An arginine on one of its helices, within reach of both a helix and a loop of the binder, marks the site on this target, a DUF2383 domain-containing protein from Actinomycetota. Every structure and every effect on binding described here is a computed prediction, not a measurement.

Target sequence: MSADAVNPRRELLEAFAEGIDRIGEALADLGAAYELLDETSGEHLEAQLFRPVQAAYGRSQRAHNDFAERVGLPTRSFTAPGGGAPSRGVTGLVAAALDSIEQGDDTLVSLQDSMMLVELGDRELRSAVAEVRRHLDEAVKHAGPFLSTLGR

Starting minibinder sequence: SLLGLDFTKKTPESAKRNLHVIRQYFNLSQGQEDGEDEELDEALIEVIQRALAAGDFEPKHQRQLQGYLDEILERVAQ

Folding the sequences together gives this model.
Amino acid sequence: MSADAVNPRRELLEAFAEGIDRIGEALADLGAAYELLDETSGEHLEAQLFRPVQAAYGRSQRAHNDFAERVGLPTRSFTAPGGGAPSRGVTGLVAAALDSIEQGDDTLVSLQDSMMLVELGDRELRSAVAEVRRHLDEAVKHAGPFLSTLGR
Amino acid sequence: SLLGLDFTKKTPESAKRNLHVIRQYFNLSQGQEDGEDEELDEALIEVIQRALAAGDFEPKHQRQLQGYLDEILERVAQ
């Protein structure tokens, strides 16, 4: 338990930031996959997977820091890490990205289900989390069809 | 100078670093309300235009940067 255990909004932001970091990892792996693809397949990955995750990452960072400012807590910088090794191949990198998306979404679901967003957040943060989850869901729905096209 | 980018170096490593930095700032530009961060939008437009003019990127990266620029310009025009 950190020294800030009595500040539950700080705990909310820390949990949210963990989810944001998982989204950033997904984006990095999709970027690495993009670099391995030819122009046509790369355009499909970008439109169907990368752009929705990029939108989720950007929106979540802004929501985190806007809420921190509204409640007088420190903001945080978010930098996407380097992606996974090219030797994992496009299919391996997309699979890793989807796993990271699932972990990020699980964090957001936990915040929604545990009442933290209701009791500690505000309307703007709750709305933003829902929007982020819609972007992640969009990417997940496209993943199967995208991977199918690579096998043909 | 803007966003700390320098286009005078013409090496593949410099182009890769510039692309990485542009992507990071474009990520930050996502999800903003119209006009909320006008300074970032203006800086991104100028930096991306300079990057495209430098011509140091592979065709797929040129297309990606052009897409970023088009999106920002559309948002600003709203």
């Amino acid at each position: 338990m950190s020294a800030d255990a009595v500040n539950p909004r700080r705990e909310l932001l820390e949990a949210f930031a963990e989810g944001i970091d998982r989204i950033g990892e997904a984006l990095a792996d999709l970027g690495a996959a993009y670099e391995l693809l030819d122009e046509t397949s790369g355009e499909h990955l970008e439109a169907q997977l990368f752009r929705p995750v990029q939108a989720a990452y950007g929106r979540s960072q802004r929501a985190h820091n806007d809420f921190a400012e509204r409640v007088g807590l420190p903001t945080r910088s978010f930098t996407a890490p380097g992606g996974g090794a090219p030797s994992r191949g496009v299919t391996g990198l997309v699979a890793a990205a989807l796993d990271s998306i699932e972990q990020g979404d699980d964090t957001l679901v936990s915040l929604q289900d545990s009442m933290m967003l209701v009791e500690l957040g505000d309307r703007e943060l709750r709305s933003a989390v829902a929007e982020v989850r819609r972007h992640l869901d969009e990417a997940v729905k496209h993943a199967g069809p995208f991977l199918s096209t690579l096998g043909r | 100078s803007l966003l700390g980018l320098d286009f005078t170096k013409k090496t593949p490593e410099s182009a890769k670093r510039n692309l990485h930095v542009i992507r990071q700032y474009f990520n930050l530009s996502q999800g903003q309300e119209d006009g909320e961060d006008e300074e970032l939008d203006e800086a991104l437009i100028e930096v991306i235009q300079r990057a495209l003019a430098a011509g140091d990127f592979e065709p797929k990266h040129q297309r990606q940067l052009q897409g970023y620029l088009d999106e920002i310009l559309e948002r600003v025009a709203q």

That arginine is target Arg62. At the start, the binder's helix 1 lies along target Gln54, Tyr57 and Arg62, and the following loop also meets Arg62. Helix 3 faces target Tyr34, Glu35, Glu39, Glu43, Glu46, Arg51 and Gln54. Below, residues belong to the binder unless marked as the target's.

## Leu28 and Asp37

The binder receives glutamate in place of Leu28 (helix 1) and glycine in place of Asp37 (loop). The predicted outcome for binding is a steep decline. Leu28 hydrogen-bonds to target Arg62 through the backbone, and Asp37 only grazes that arginine. The mutant cannot be placed reliably on the target, which these light contacts do not explain. Both substitutions are dropped.

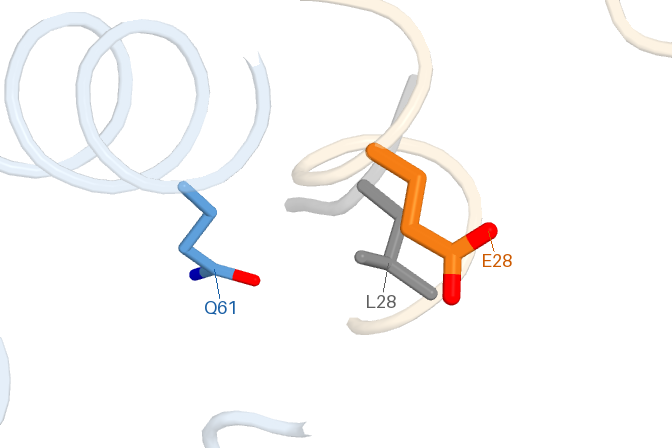
Glutamate in place of Leu28 near target Gln61, with the old side chain gray, the new one orange and target residues blue. Throughout, dashed lines are the polar contacts of just the one model drawn; only those that persist from model to model count as bonds in the text.

## Gln24 and Gly31

Asparagine in place of Gln24 and tryptophan in place of Gly31, both in helix 1, are expected to leave the binder far less able to bind. Gln24 brushes target Phe78 to Ala80, and Gly31 sits close to target Arg59 and Arg62. No dependable pose emerges, perhaps because a large ring does not fit there. Neither is kept.

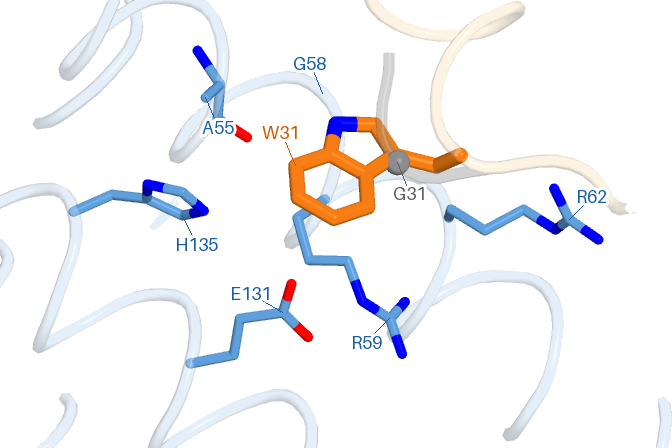
Tryptophan in place of Gly31, with target Ala55, Gly58, Arg59 and Arg62.

## Arg23 and Gln30

With tyrosine in place of Arg23 and methionine in place of Gln30, both in helix 1, the mutant is predicted to bind more strongly than the starting design. Position 23 gives up a salt bridge to target Glu35 and has no steady partner. Methionine, however, packs against target Arg51, Gln54 and Ala55, which glutamine hardly reached, and Leu28 settles against target Gln61 and Arg62. Added nonpolar packing plausibly outweighs the lost charge pair. This becomes the running best.

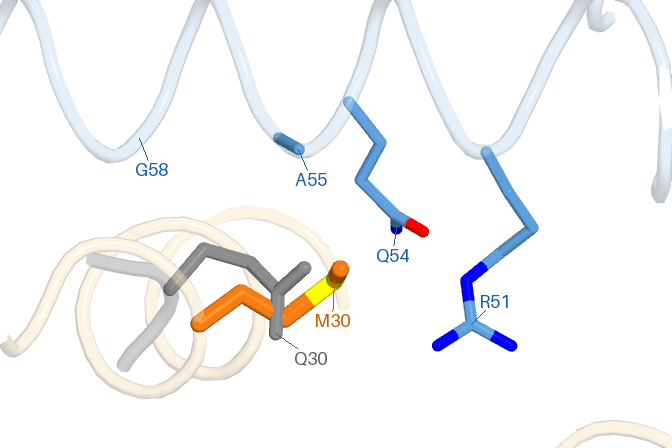
Methionine in place of Gln30, with target Arg51, Gln54, Ala55 and Gly58.

## Lys16 and Asn27

On this prediction, alanine in place of both Lys16 and Asn27 in helix 1 makes binding much stronger. Position 16 has no steady target contact either way. Ala27 trades asparagine's hydrogen bond to target Gln54 for packing against it. Tyr23 now rests on target Phe50 and forms a backbone hydrogen bond with Gln54, while His20 reaches target Ala80. A smaller residue at 27 may let the helix seat better, though neither substitution is tested alone. Both are carried forward.

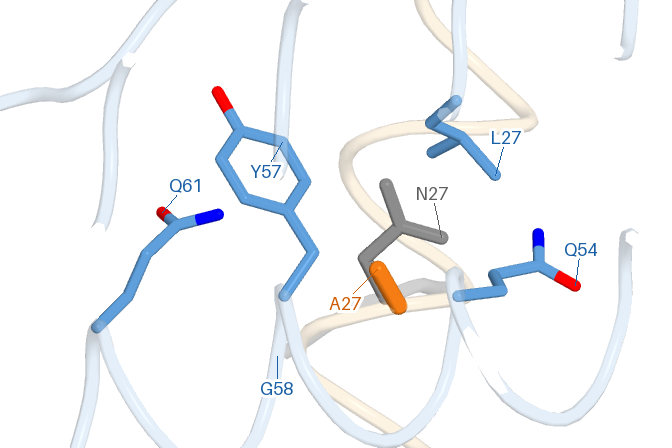
Alanine in place of Asn27, with target Gln54, Tyr57, Gly58 and Gln61.

## Met30 and Tyr68

Applied to the running best, glycine in place of Met30 (helix 1) and leucine in place of Tyr68 (helix 3) strongly disfavor modelled binding. Glycine cannot reproduce methionine's packing on target Gln54 and Ala55, and leucine lacks the hydroxyl for tyrosine's hydrogen bond to Gln54. Either loss could explain why the pose becomes uncertain. The running best stands.

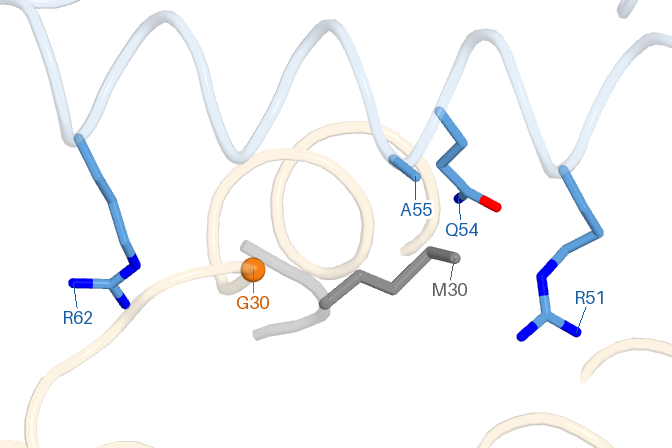
Glycine in place of Met30, laid onto the earlier design's pose, with target Arg51, Gln54, Ala55 and Arg62.

## Phe26 and Leu40

The next mutant has leucine in place of Phe26 (helix 1) and lysine in place of Leu40 (helix 2). Predicted binding falls sharply. Phe26 only skims target Arg51 and Gln54, as Leu40 does target Arg62, yet no trustworthy pose remains. These hydrophobic residues may support the binder's own fold. Both are retained unchanged.

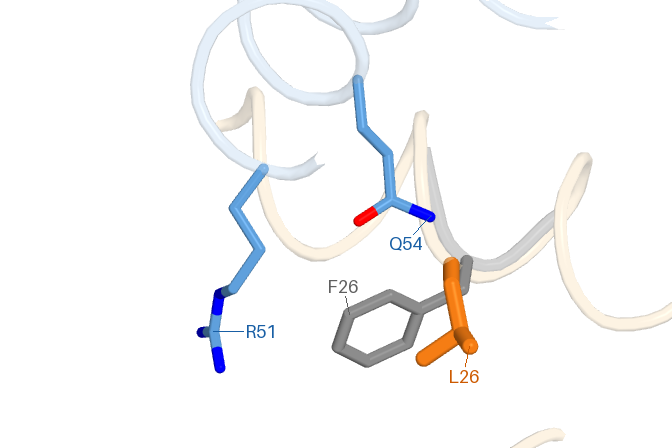
Leucine in place of Phe26, with target Arg51 and Gln54.

## Tyr23 and Glu33

Alanine in place of Tyr23 (helix 1) and aspartate in place of Glu33 (loop) are expected to leave the binder about as able to bind. Alanine keeps both the packing on target Phe50 and the backbone hydrogen bond with Gln54, so the ring seems dispensable. Asp33 turns a faint contact with target Arg59 into a salt bridge, while Gln64 loses its hydrogen bond to target Glu46. The pair is not adopted.

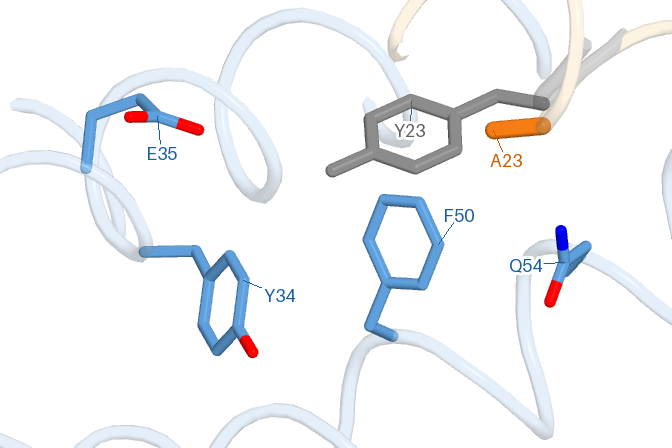
Alanine in place of Tyr23, with target Tyr34, Glu35, Phe50 and Gln54.

## Gly31 and Lys60

With tyrosine in place of Gly31 (helix 1) and phenylalanine in place of Lys60 (helix 3), computed binding is far weaker than for the running best. Lys60 packs on target Tyr34 and hydrogen-bonds to the backbone of target Tyr34, Glu35 and Leu37, bonds a phenyl ring cannot donate. Tyrosine may also crowd target Gly58, Arg59 and Arg62, which Gly31 just touches. The mutant has no reliable pose and is discarded.

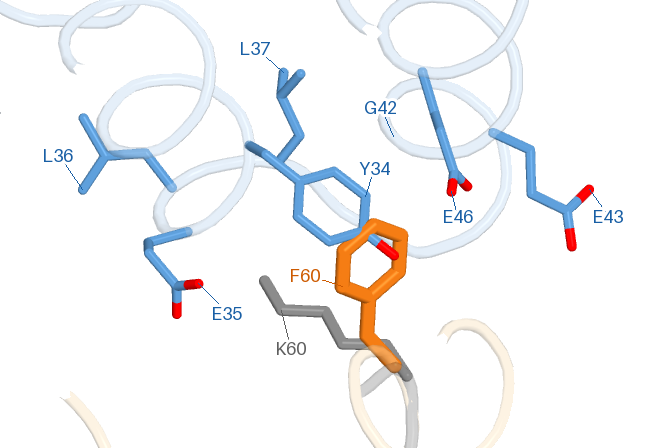
Phenylalanine in place of Lys60, laid onto the earlier design's pose, with target Tyr34, Glu35 and Leu37.

## Gly31 and Asp37

On this prediction, methionine in place of Gly31 (helix 1) and valine in place of Asp37 (loop) make little difference to binding. Met31 packs on target Ala55, Gly58 and Arg59, suggesting that a flexible chain fits where rings may not. Valine forfeits the packing and salt bridge that Asp37 now has with target Arg62. Gain and loss may cancel, and the running best stays.

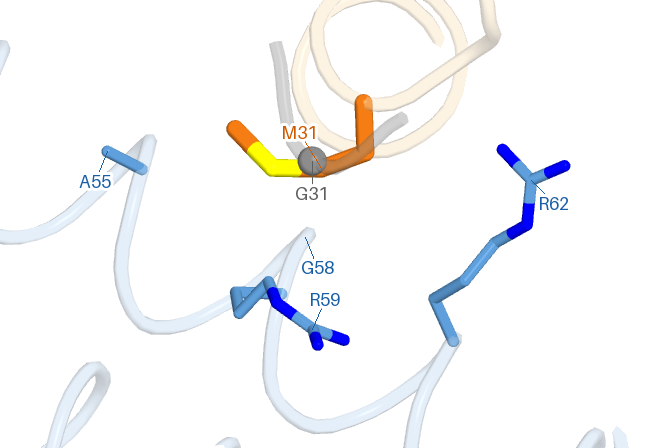
Methionine in place of Gly31, with target Ala55, Gly58, Arg59 and Arg62.

## Leu28 and Leu40

Glutamine in place of Leu28 (helix 1) and phenylalanine in place of Leu40 (helix 2) heavily disfavor predicted binding. Leu28 packs on target Gln61 and Arg62, while Leu40 scarcely meets Arg62. The mutant finds no convincing pose and is set aside. As with glutamate, a polar residue at 28 may be a poor substitute for leucine's greasy surface, but position 40 could equally be responsible.

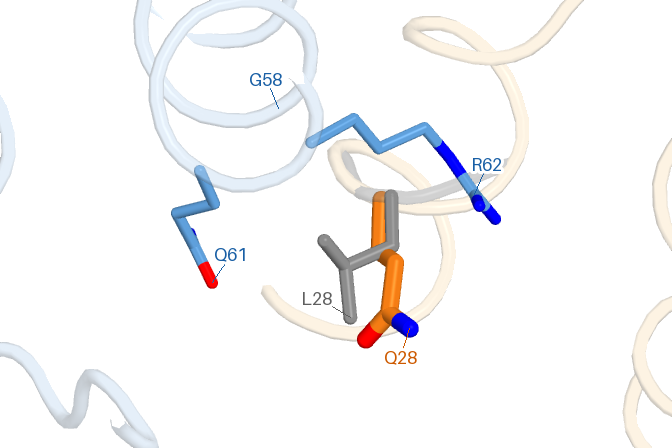
Glutamine in place of Leu28, laid onto the earlier design's pose, with target Gly58, Gln61 and Arg62.

## Gln24 and Ala27

Helix 1 receives leucine in place of Gln24 and threonine in place of Ala27. The modelled outcome is a large decline in binding. Leucine loses glutamine's packing on target Thr79 and its hydrogen bond to the backbone of target Ala80. Threonine adds a hydrogen bond to target Gln54 and packing on Tyr57, but Tyr23 loses its backbone bond with Gln54, hinting that the extra bulk shifts the helix. Neither substitution is kept.

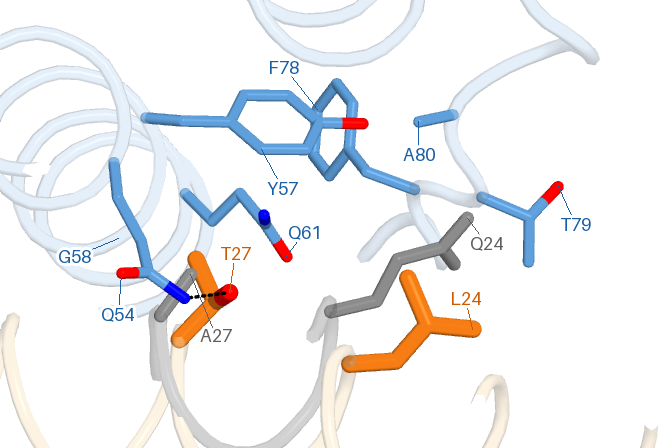
Threonine in place of Ala27 and leucine in place of Gln24, with target Gln54, Tyr57, Thr79 and Ala80.

## Gln32 and Asp37

Asparagine in place of Gln32 and glutamine in place of Asp37, both in the loop, are expected to leave the binder much less able to bind. The shorter Asn32 hardly reaches target Arg62, on which Gln32 packs, and neutral Gln37 loses the salt bridge to it. Gly31 and Asp34 pick up Arg62 while Leu28 loses its backbone bond, apparently a poor exchange. The running best is unchanged.

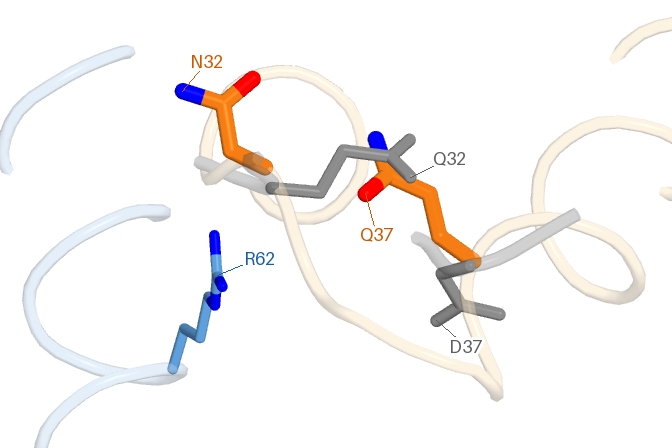
Asparagine in place of Gln32 and glutamine in place of Asp37, with target Arg62.

## Gln32 and Arg63

With alanine in place of Gln32 (loop) and lysine in place of Arg63 (helix 3), the mutant is predicted to bind about as strongly as the running best. Alanine still packs on target Arg62. Lysine swaps arginine's packing and salt bridge with target Glu39 for a salt bridge with Glu43, so this acidic patch seems to accept either positive side chain. The mutant is not carried forward.

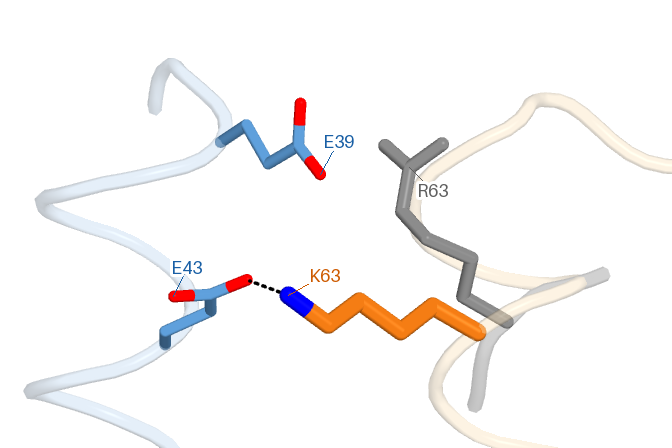
Lysine in place of Arg63, with target Glu39 and Glu43.

## Gln32 and Gln64

On this prediction, lysine in place of Gln32 (loop) and asparagine in place of Gln64 (helix 3) make binding far weaker. Lys32 still packs on target Arg62 but brings a like charge beside it, and Leu28 again loses its backbone bond there. Asn64 still packs on target Glu46, but hydrogen-bonds to target Tyr34 instead of Glu46 and stops packing on that ring. Repulsion or shorter reach could be the cause. Both are rejected.

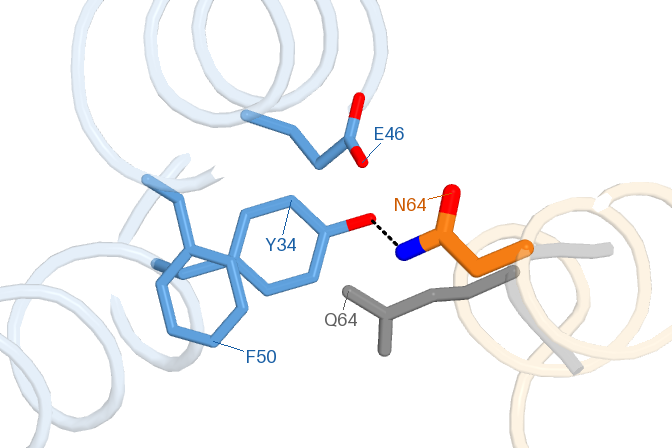
Asparagine in place of Gln64, with target Tyr34, Glu46 and Phe50.

## His20 and Tyr23

Glutamine in place of His20 and methionine in place of Tyr23, both in helix 1, are roughly neutral for modelled binding. Gln20 gives up histidine's packing and hydrogen bond at target Ala80. Met23, like alanine, preserves the contacts with target Phe50 and Gln54. Both positions look tolerant, and the running best stands.

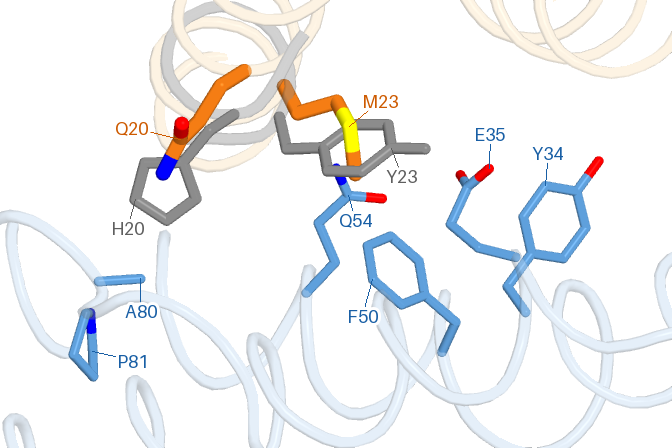
Methionine in place of Tyr23 and glutamine in place of His20, with target Phe50, Gln54, Ala80 and Pro81.

## Glu36 and Leu40

This mutant carries phenylalanine in place of Glu36 (loop) and lysine in place of Leu40 (helix 2). The predicted outcome is a decline in binding. Phenylalanine removes a like-charge encounter with target Asp66, but neither new residue holds a target contact, and Leu28, Gln32 and Asp37 each lose an interaction with target Arg62. The loop may have been displaced. The pair is dropped.

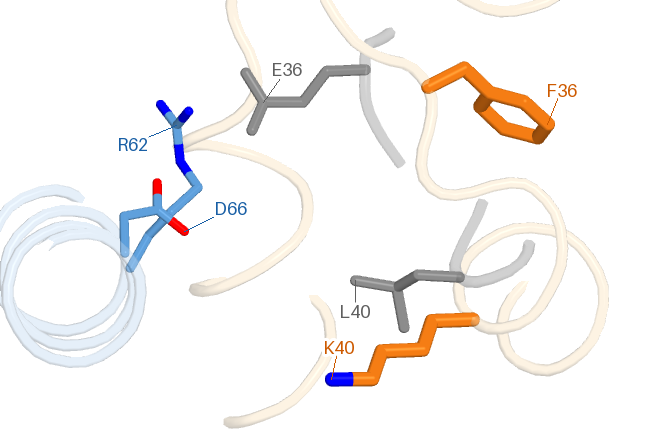
Phenylalanine in place of Glu36 and lysine in place of Leu40, with target Arg62 and Asp66.

## His20 and Ser29

Lysine in place of His20 and tryptophan in place of Ser29, both in helix 1, are expected to leave the binder better able to bind. Lys20 lets go of target Ala80, on which Gln24 now packs, and Trp29 only grazes target Arg62, as serine did. The contacts do not account for the gain. This becomes the running best.

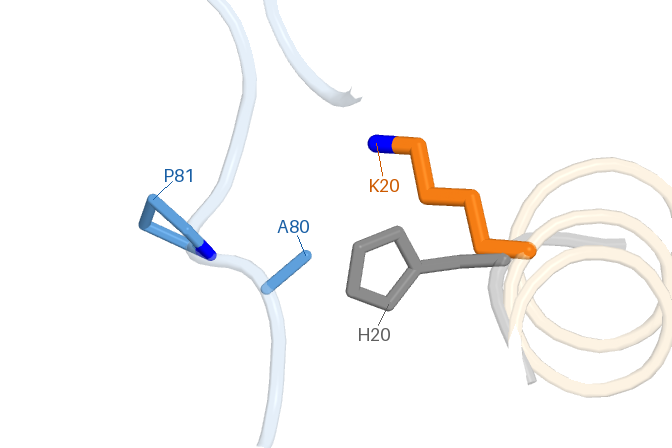
Lysine in place of His20, with target Ala80 and Pro81.

## Asp37 and Tyr68

With proline in place of Asp37 (loop) and histidine in place of Tyr68 (helix 3), computed binding is far weaker than for the running best. Proline loses the salt bridge to target Arg62, although Glu38 forms one. The shorter histidine loses tyrosine's hydrogen bond to target Gln54, a plausible cost given that the Leu68 mutant also fares badly. Neither is kept.

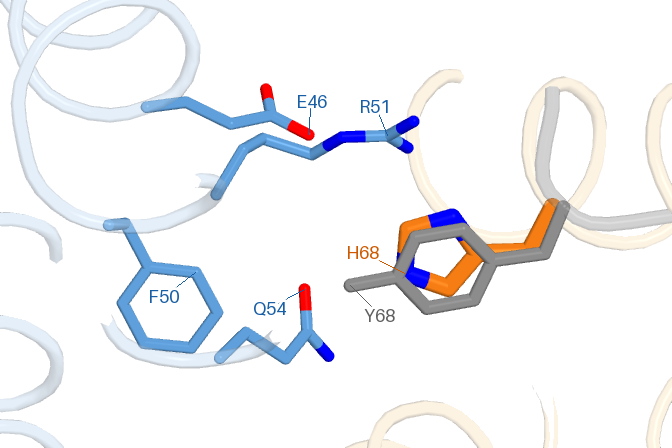
Histidine in place of Tyr68, with target Glu46, Phe50, Arg51 and Gln54.

## What the target wants

The best design overall carries Ala16, Lys20, Tyr23, Ala27, Trp29 and Met30. It is predicted to bind far better than the start, with a confidently modelled interface.

Final sequence: SLLGLDFTKKTPESAARNLKVIYQYFALWMGQEDGEDEELDEALIEVIQRALAAGDFEPKHQRQLQGYLDEILERVAQ

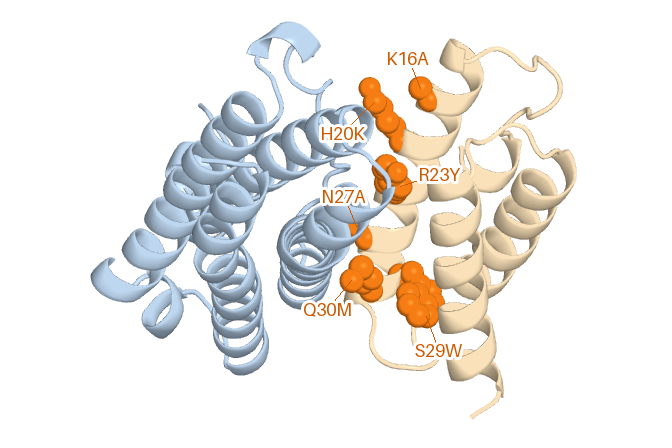
The final complex, with the target pale blue, the binder pale orange and side chains that differ from the start as orange spheres.

Since substitutions come in pairs, preferences at single positions are inferences. In helix 1, the predictions favor small Ala27 and nonpolar Met30 against target Gln54, Leu28 against target Gln61, and Gln24 bonding to the target backbone at Ala80. Position 23 accepts tyrosine, alanine or methionine. In the loop, they favor glutamine or alanine at 32 and aspartate at 37 around target Arg62, although valine at 37 is tolerated alongside Met31.

In helix 3, they favor Lys60 bonding to the target backbone, a positive residue at 63 for target Glu39 or Glu43, Gln64 reaching target Glu46, and Tyr68 reaching target Gln54. His61 and Glu71 pair with target Glu35 and Arg51 but are never varied.

The predictions argue against aromatic rings at 31 or 60, polar residues at 28, threonine at 27, lysine or asparagine at 32, shorter side chains at 64 or 68, and replacing Phe26 or Leu40, however little those two touch the target.